The starting design is a 122-residue nanobody (VHH) directed at a CRISPR-associated protein from Bacteroidota.

Target sequence, possibly a single domain of the protein: MLLNFSNHPSSSWPENQIQWATQNYGKVEDLPFPHVDPNLNEVALDKLVDEYLHKVLEKRPKHVHIMGELTFCVALIKKLQKSGISCLASTTNRTTEDLPDGTKISKFKFVRFRHYWP

Starting binder sequence: EVQLLESGGGLVQPGGSLRLSCAASGFISKYAFMSWVRQAPGKGPEWVSGIYLVFGVTYYADSVKGRFTISRDNSKNTLYLQMNSLRAEDTAVYYCAKLKSAYLDVDDFEYRGQGTLVTVSS

Predicted structure:
Amino acid sequence: MLLNFSNHPSSSWPENQIQWATQNYGKVEDLPFPHVDPNLNEVALDKLVDEYLHKVLEKRPKHVHIMGELTFCVALIKKLQKSGISCLASTTNRTTEDLPDGTKISKFKFVRFRHYWP
Amino acid sequence: EVQLLESGGGLVQPGGSLRLSCAASGFISKYAFMSWVRQAPGKGPEWVSGIYLVFGVTYYADSVKGRFTISRDNSKNTLYLQMNSLRAEDTAVYYCAKLKSAYLDVDDFEYRGQGTLVTVSS
Repeated sequence: MLLNFSNHPSSSWPENQIQWATQNYGKVEDLPFPHVDPNLNEVALDKLVDEYLHKVLEKRPKHVHIMGELTFCVALIKKLQKSGISCLASTTNRTTEDLPDGTKISKFKFVRFRHYWP
Repeated sequence: EVQLLESGGGLVQPGGSLRLSCAASGFISKYAFMSWVRQAPGKGPEWVSGIYLVFGVTYYADSVKGRFTISRDNSKNTLYLQMNSLRAEDTAVYYCAKLKSAYLDVDDFEYRGQGTLVTVSS
């Protein structure tokens, strides 16, 4: 089972991303990424990280797709890897389109999953 | 260096119970996933049960769910496996181990004990 721990629920993933995940990592389940208060110091952040470590362990994932606030993610990934859980990010191609009214939009196209280094 | 020593194995009749112990020496990370793995004569190793030490979250193979209970006593640095309603197919050498990953290839371990023999026979 792959646990999707990000702000992008798996119901919103493009078909090729879902197919990649299910073929390589199994069933996908979602855990919403928490709001990480920018005022937290490292001690308070670690408490939030341990809270979510516990939630992840209860789901018994083999793989965790994790993307979000960098300091939280780095801390949680280290603990997940010590627990023997594989951690992944998704990669995208970014394209920019100019709309007729002069605004610019960015579009992101899924490319692959990539392992975090240990 | 971590060393693991299993004990509590023996001969028991079908339907009986045994409690295995695994005494650890050395440091074990509170984030470790510790496991019981068994190997029956002439067969490959089989993962039985595991526990995350930090929160005591437990997992069981389908073949042992409802019959076996894994636990730990962190103050004694010891893991336990309570085995109830034993069957002949539970006959094996039982090892406690730290596997490199929670979902594993039971041959891919960081450290493992020498094992304790459990024989379930009439």

All structures and binding changes here are computed predictions, not measurements. Residues are numbered sequentially along each chain, not by an antibody scheme.

The binder sits against two target helices and their adjoining loops. In CDR1, its Tyr31 lies against target Leu53, Lys79 and Lys82 and makes a backbone hydrogen bond to Ser83. In CDR2, Tyr52 meets target Leu57 and Ser83, Phe55 covers target Asp50, Leu53, His54 and Leu57, and Val57 touches target Glu58.

Binder Tyr59 and framework Trp47 both contact target Arg60, and Tyr59 hydrogen-bonds to the backbone of target Leu57. In CDR3, Tyr103 hydrogen-bonds to the backbone of target Arg60 and rests against Pro61 and Lys62.

Each variant makes one binder substitution in the current lead, which is initially this design.

## Variant 1: p.Phe55His

Does p.Phe55His favour binding or disfavour it?

Result: It is predicted to disfavour it strongly. Phenylalanine covers target Leu53, Leu57 and their helix neighbours, whereas with histidine the binder cannot be placed reliably. A smaller, more polar ring probably suits the leucines poorly.

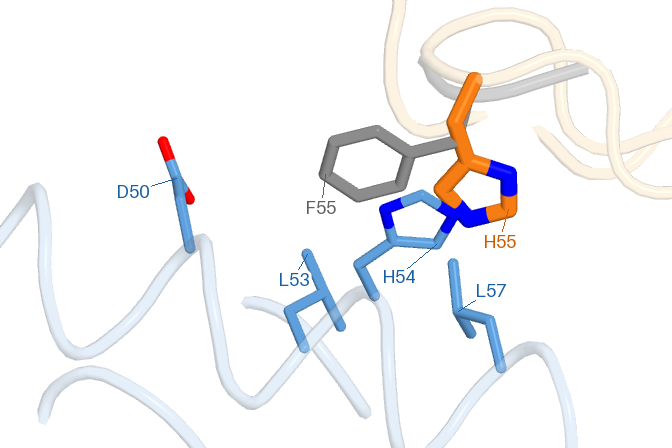
p.Phe55His overlaid on the earlier pose, with the old side chain gray, the new one orange, and target Asp50, Leu53, His54 and Leu57 blue. The close-ups each come from a single predicted structure, whose polar contacts are dashed; some don't hold up in repeat predictions, and the text doesn't count them.

## Variant 2: p.Tyr31Ile

Is p.Tyr31Ile a help, a hindrance, or neither for binding?

Result: A major hindrance, as modelled. Tyrosine spans target Leu53, Lys79 and Lys82, but isoleucine yields no dependable binding position. Its short, branched side chain may be unable to cover the same surface.

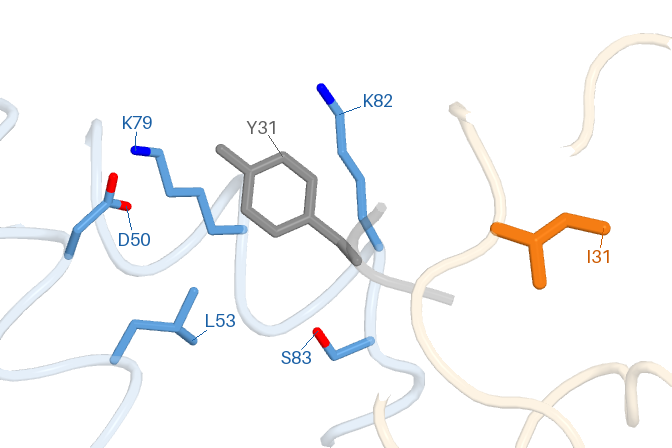
p.Tyr31Ile overlaid on the earlier pose, beside target Leu53, Lys79, Lys82 and Ser83.

## Variant 3: p.Ser101Tyr

How does p.Ser101Tyr alter the interaction with the target?

Result: The predicted interaction is diminished. This CDR3 serine only grazes target Gly84, and tyrosine leaves the binder's placement uncertain. A bulky ring may be hard to fit beside the target loop.

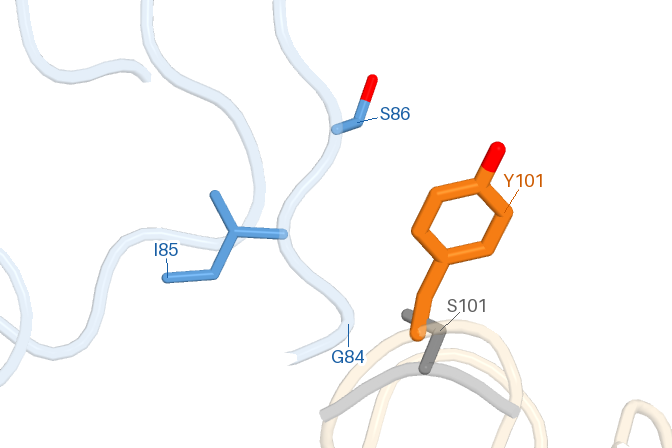
p.Ser101Tyr with target Gly84, Ile85 and Ser86.

## Variant 4: p.Phe55Asn

Is p.Phe55Asn likely to harm binding?

Result: Yes, it is predicted to be very harmful. The ring over target Leu53 and Leu57 gives way to a small polar amide, and no convincing complex forms. Lost hydrophobic contact is the likely cause.

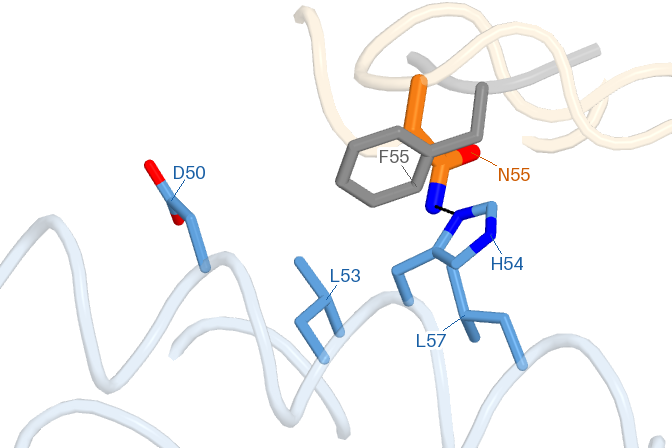
p.Phe55Asn with target Asp50, Leu53, His54 and Leu57.

## Variant 5: p.Tyr52Ile

Would swapping the current lead for p.Tyr52Ile improve binding?

Result: No, a large setback is predicted. Tyrosine bridges target Leu57 and Ser83, one on each helix, while the isoleucine variant has no clear placement. The ring's reach and shape may matter more than hydrophobicity alone.

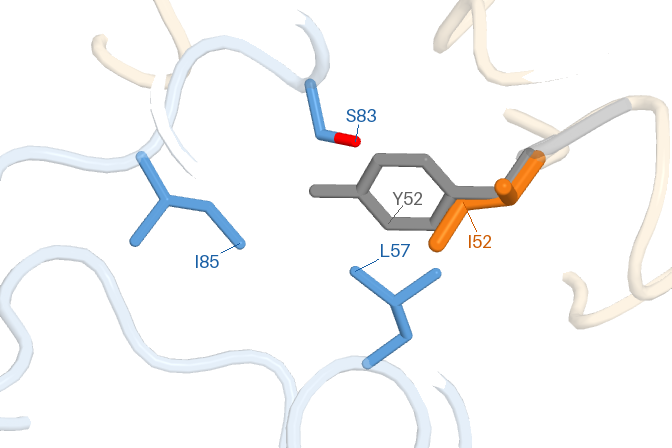
p.Tyr52Ile overlaid on the earlier pose, beside target Leu57, Ser83 and Ile85.

## Variant 6: p.Ser101Arg

Does p.Ser101Arg favour binding or disfavour it?

Result: Neither, the prediction suggests, so the starting design remains the current lead. Arginine, like serine, only brushes target Gly84, and its flexibility may let it fit where tyrosine struggles. Binder Val57 loses contact with target Glu58, and binder Tyr103 with target Lys62, at no evident cost.

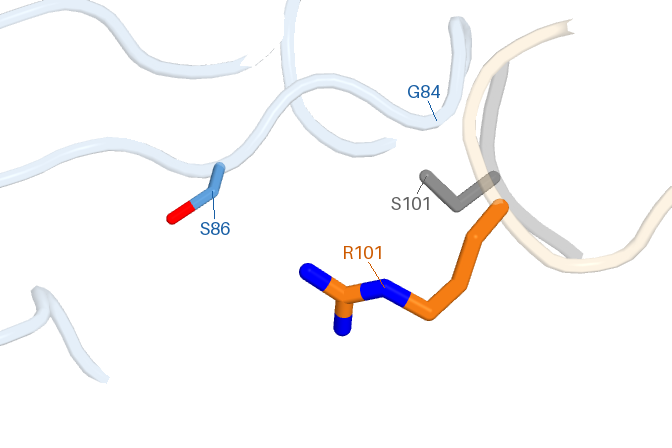
p.Ser101Arg with target Gly84 and Ser86.

## Variant 7: p.Tyr59Thr

Is p.Tyr59Thr a help, a hindrance, or neither for binding?

Result: A major help, as modelled, and this variant becomes the current lead. Threonine gives up tyrosine's hydrogen bond to the target Leu57 backbone and only skims target Arg60. Its neighbours gain, however: binder Tyr52 reaches target Ile85, binder Val57 meets target Leu57, and binder Thr58 makes a backbone hydrogen bond to target Arg60. The smaller residue seems to let CDR2 settle more closely.

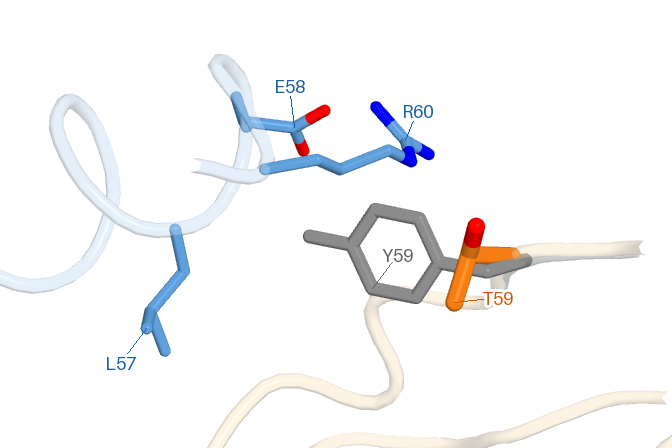
p.Tyr59Thr with target Leu57, Glu58 and Arg60.

## Variant 8: p.Tyr31Glu

How does p.Tyr31Glu alter the interaction with the target?

Result: The computed interaction is diminished. Of tyrosine's partners, glutamate keeps only target Lys82, and the binder shifts. Binder Phe55 leaves target Asp50 and His54 for Lys79, binder Tyr52 trades target Ile85 for a hydrogen bond to the Leu57 backbone, and binder Trp47 meets target Arg60. A negative charge near the lysines apparently cannot replace the ring.

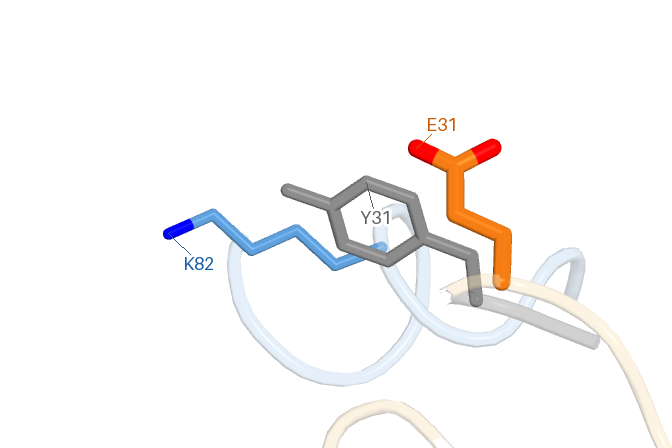
p.Tyr31Glu beside target Lys82, with the earlier binder overlaid on the new pose.

## Variant 9: p.Phe55Asn with Thr59

Is p.Phe55Asn likely to harm binding with Thr59 in the binder?

Result: Yes, severe harm is expected. Phenylalanine now lies against target Asp50, Leu53 and His54, and asparagine again leaves the complex poorly defined. The added CDR2 contacts do not appear to make the ring dispensable.

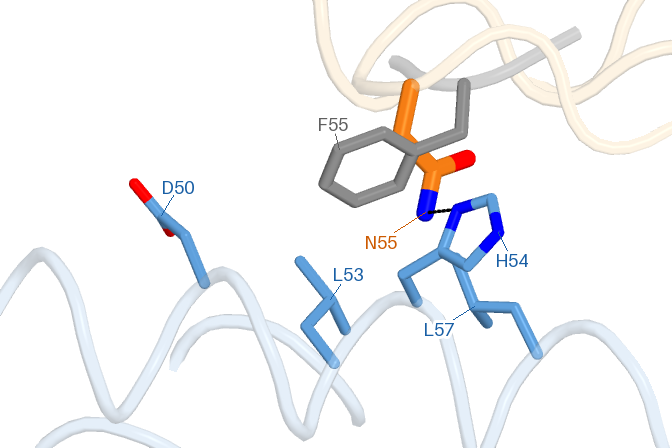
p.Phe55Asn with target Asp50, Leu53, His54 and Leu57.

## Variant 10: p.Ala102Gly

Would swapping the current lead for p.Ala102Gly improve binding?

Result: No, it is predicted to be a lateral change, and alanine stays. A backbone-to-backbone hydrogen bond with target Gly84 fades to a light touch, suggesting that this bond contributes little.

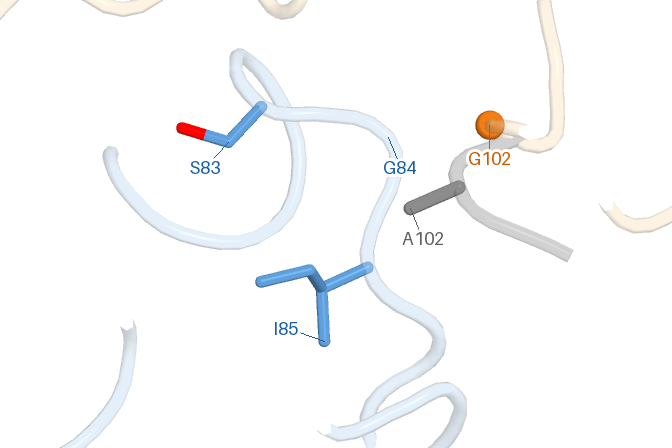
p.Ala102Gly with target Ser83, Gly84 and Ile85.

## Variant 11: p.Val57Asp

Does p.Val57Asp favour binding or disfavour it?

Result: It strongly disfavours modelled binding. Valine nestles against target Leu57 and Glu58, but aspartate gives no trustworthy arrangement. Its charge probably suits neither the nonpolar leucine nor the like-charged glutamate.

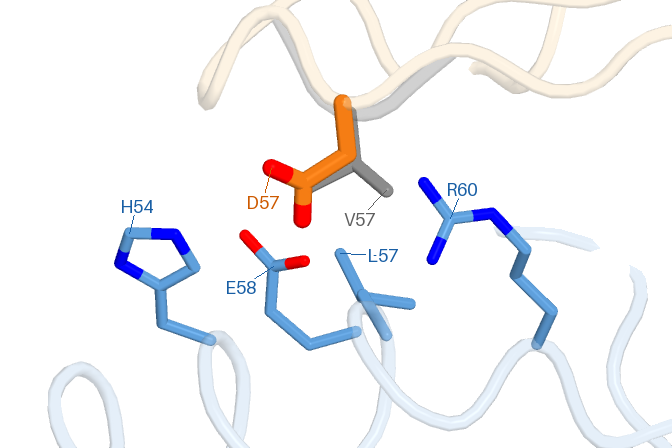
p.Val57Asp overlaid on the earlier pose, beside target His54, Leu57, Glu58 and Arg60.

## Variant 12: p.Phe33Thr

Is p.Phe33Thr a help, a hindrance, or neither for binding?

Result: A major hindrance is predicted, with the binder's position left in doubt. This CDR1 phenylalanine hardly reaches target Ser83, so its contacts do not explain the loss. It may instead support the binder's own loops.

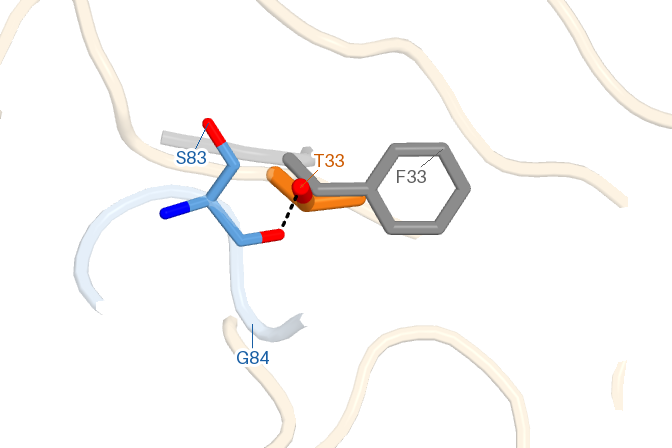
p.Phe33Thr with target Ser83 and Gly84.

## Variant 13: p.Val57Ala

How does p.Val57Ala alter the interaction with the target?

Result: The predicted interaction is greatly diminished. Alanine lacks the branches that valine presents to target Leu57 and Glu58, and no reliable complex emerges. Since no charge is introduced, filling this space seems important in itself.

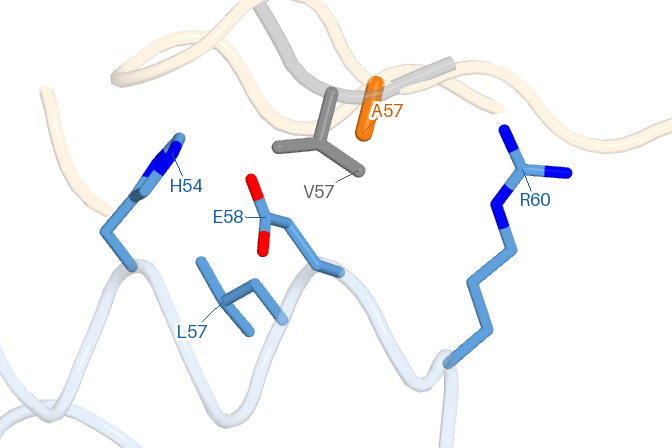
p.Val57Ala with target His54, Leu57, Glu58 and Arg60.

## Variant 14: p.Phe55Gln

Is p.Phe55Gln likely to harm binding?

Result: Yes, it is predicted to be very harmful. Without the ring against target Asp50, Leu53 and His54, the binder's placement is uncertain. Glutamine is longer than asparagine, but extra reach apparently cannot replace a broad nonpolar face.

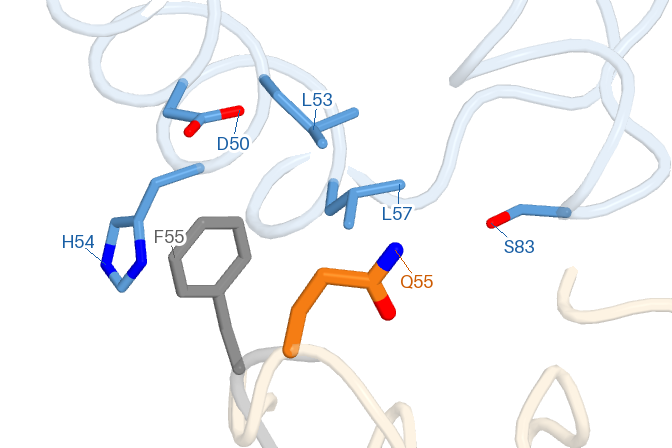
p.Phe55Gln with target Asp50, Leu53, His54, Leu57 and Ser83.

## Variant 15: p.Ser29Arg

Would swapping the current lead for p.Ser29Arg improve binding?

Result: No, a setback is predicted. Serine lightly touches target Lys82, whereas arginine finds no lasting partner and the binder shifts. Binder Tyr31 loses its packing against target Leu53, Lys79 and Lys82, although binder Phe55 picks up those lysines and binder Trp47 meets target Arg60. Repulsion between the new arginine and the lysines may contribute.

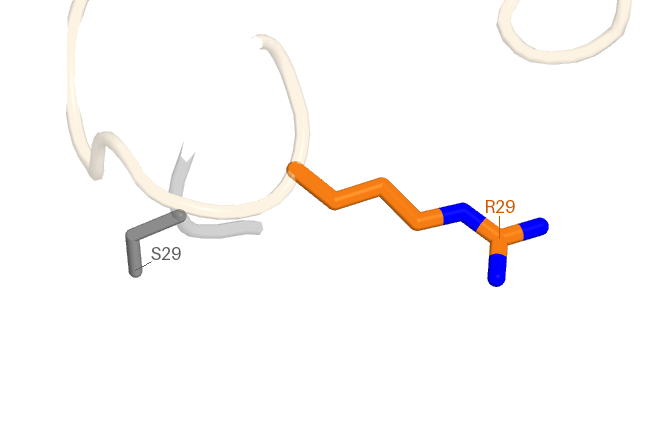
p.Ser29Arg with the earlier binder overlaid on the new pose, and no target residue near enough to draw.

## Variant 16: p.Leu104Pro

Does p.Leu104Pro favour binding or disfavour it?

Result: It is predicted to favour it, and Pro104 joins Thr59 in the current lead. Leucine has no consistent target contact, proline just grazes target Lys62, and binder Ala102 loses its backbone hydrogen bond to target Gly84. These contacts do not explain the gain. Proline restricts the backbone and may steady a useful CDR3 shape.

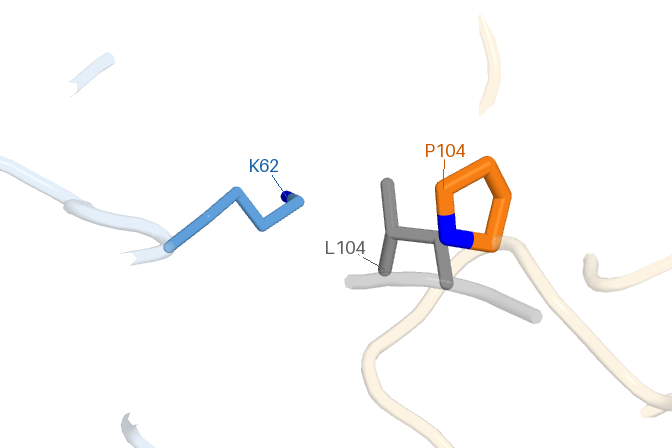
p.Leu104Pro with target Lys62.

## Variant 17: p.Phe55Asn with Thr59 and Pro104

In this background, is p.Phe55Asn a help, a hindrance, or neither?

Result: A major hindrance to predicted binding. Phenylalanine still covers target Asp50, Leu53 and His54, and asparagine yields no credible placement. The need for the ring seems to persist despite the altered CDR3.

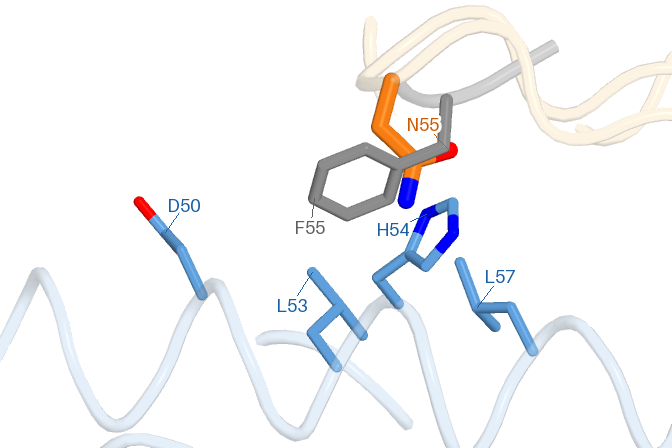
p.Phe55Asn with target Asp50, Leu53, His54 and Leu57.

## Variant 18: p.Val57Thr

How does p.Val57Thr alter the interaction with the target?

Result: The modelled interaction is greatly diminished. Valine fits against target Leu57, Glu58 and Arg60, while threonine instead hydrogen-bonds to Glu58. Nearby, binder Phe55 gains target Leu57 and loses Asp50. Threonine is close to valine in shape, so the loss suggests that nonpolar contact is worth more here than a hydrogen bond.

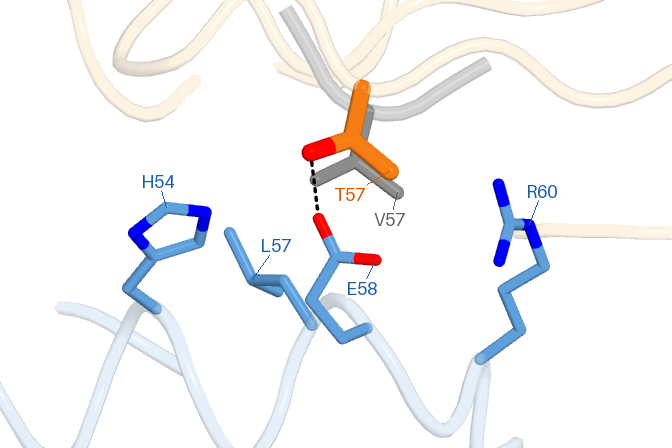
p.Val57Thr with target His54, Leu57, Glu58 and Arg60.

## What the predictions favour

The best design overall carries p.Tyr59Thr and p.Leu104Pro. Its interface is confidently modelled, and its predicted binding is far better than that of the starting design.

Final binder sequence: EVQLLESGGGLVQPGGSLRLSCAASGFISKYAFMSWVRQAPGKGPEWVSGIYLVFGVTTYADSVKGRFTISRDNSKNTLYLQMNSLRAEDTAVYYCAKLKSAYPDVDDFEYRGQGTLVTVSS

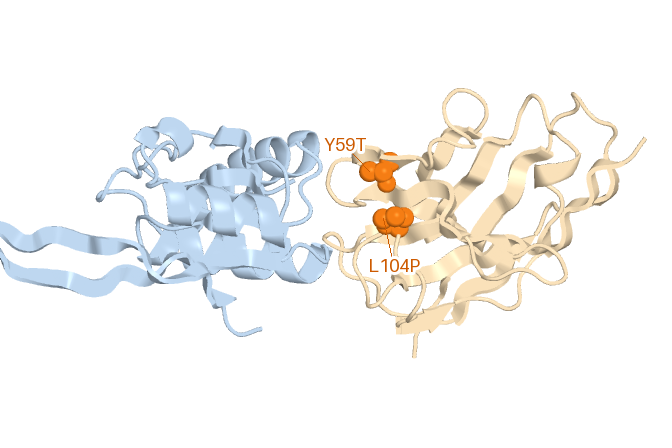
The whole final complex, with the target pale blue, the binder pale orange, and the side chains changed by p.Tyr59Thr and p.Leu104Pro as orange spheres.

The predictions favour aromatic and nonpolar side chains against the two target helices. Binder Tyr31 covers target Leu53, Lys79 and Lys82, with hydrogen bonds to Lys79 and Ser83. Binder Tyr52 spans target Leu57, Ser83 and Ile85, and binder Phe55 covers target Asp50, Leu53 and His54. At binder position 57, valine's nonpolar branches do far better than the smaller, polar or charged alternatives tried.

Around this core, the binder fares best with a compact threonine at 59, which seems to let the Thr58 backbone reach target Arg60, and with proline at 104. Binder Tyr103 contacts target Lys62, although no variant tests it.

The predictions argue against replacing the binder's rings at 31, 52 or 55, or its Phe33, despite that residue's slight contact. They also disfavour arginine at 29 and tyrosine at 101, while arginine at 101 and glycine at 102 are tolerated without benefit. Above all, they favour keeping the close, largely nonpolar fit around target Leu53 and Leu57 over trading it for a charge or a hydrogen bond.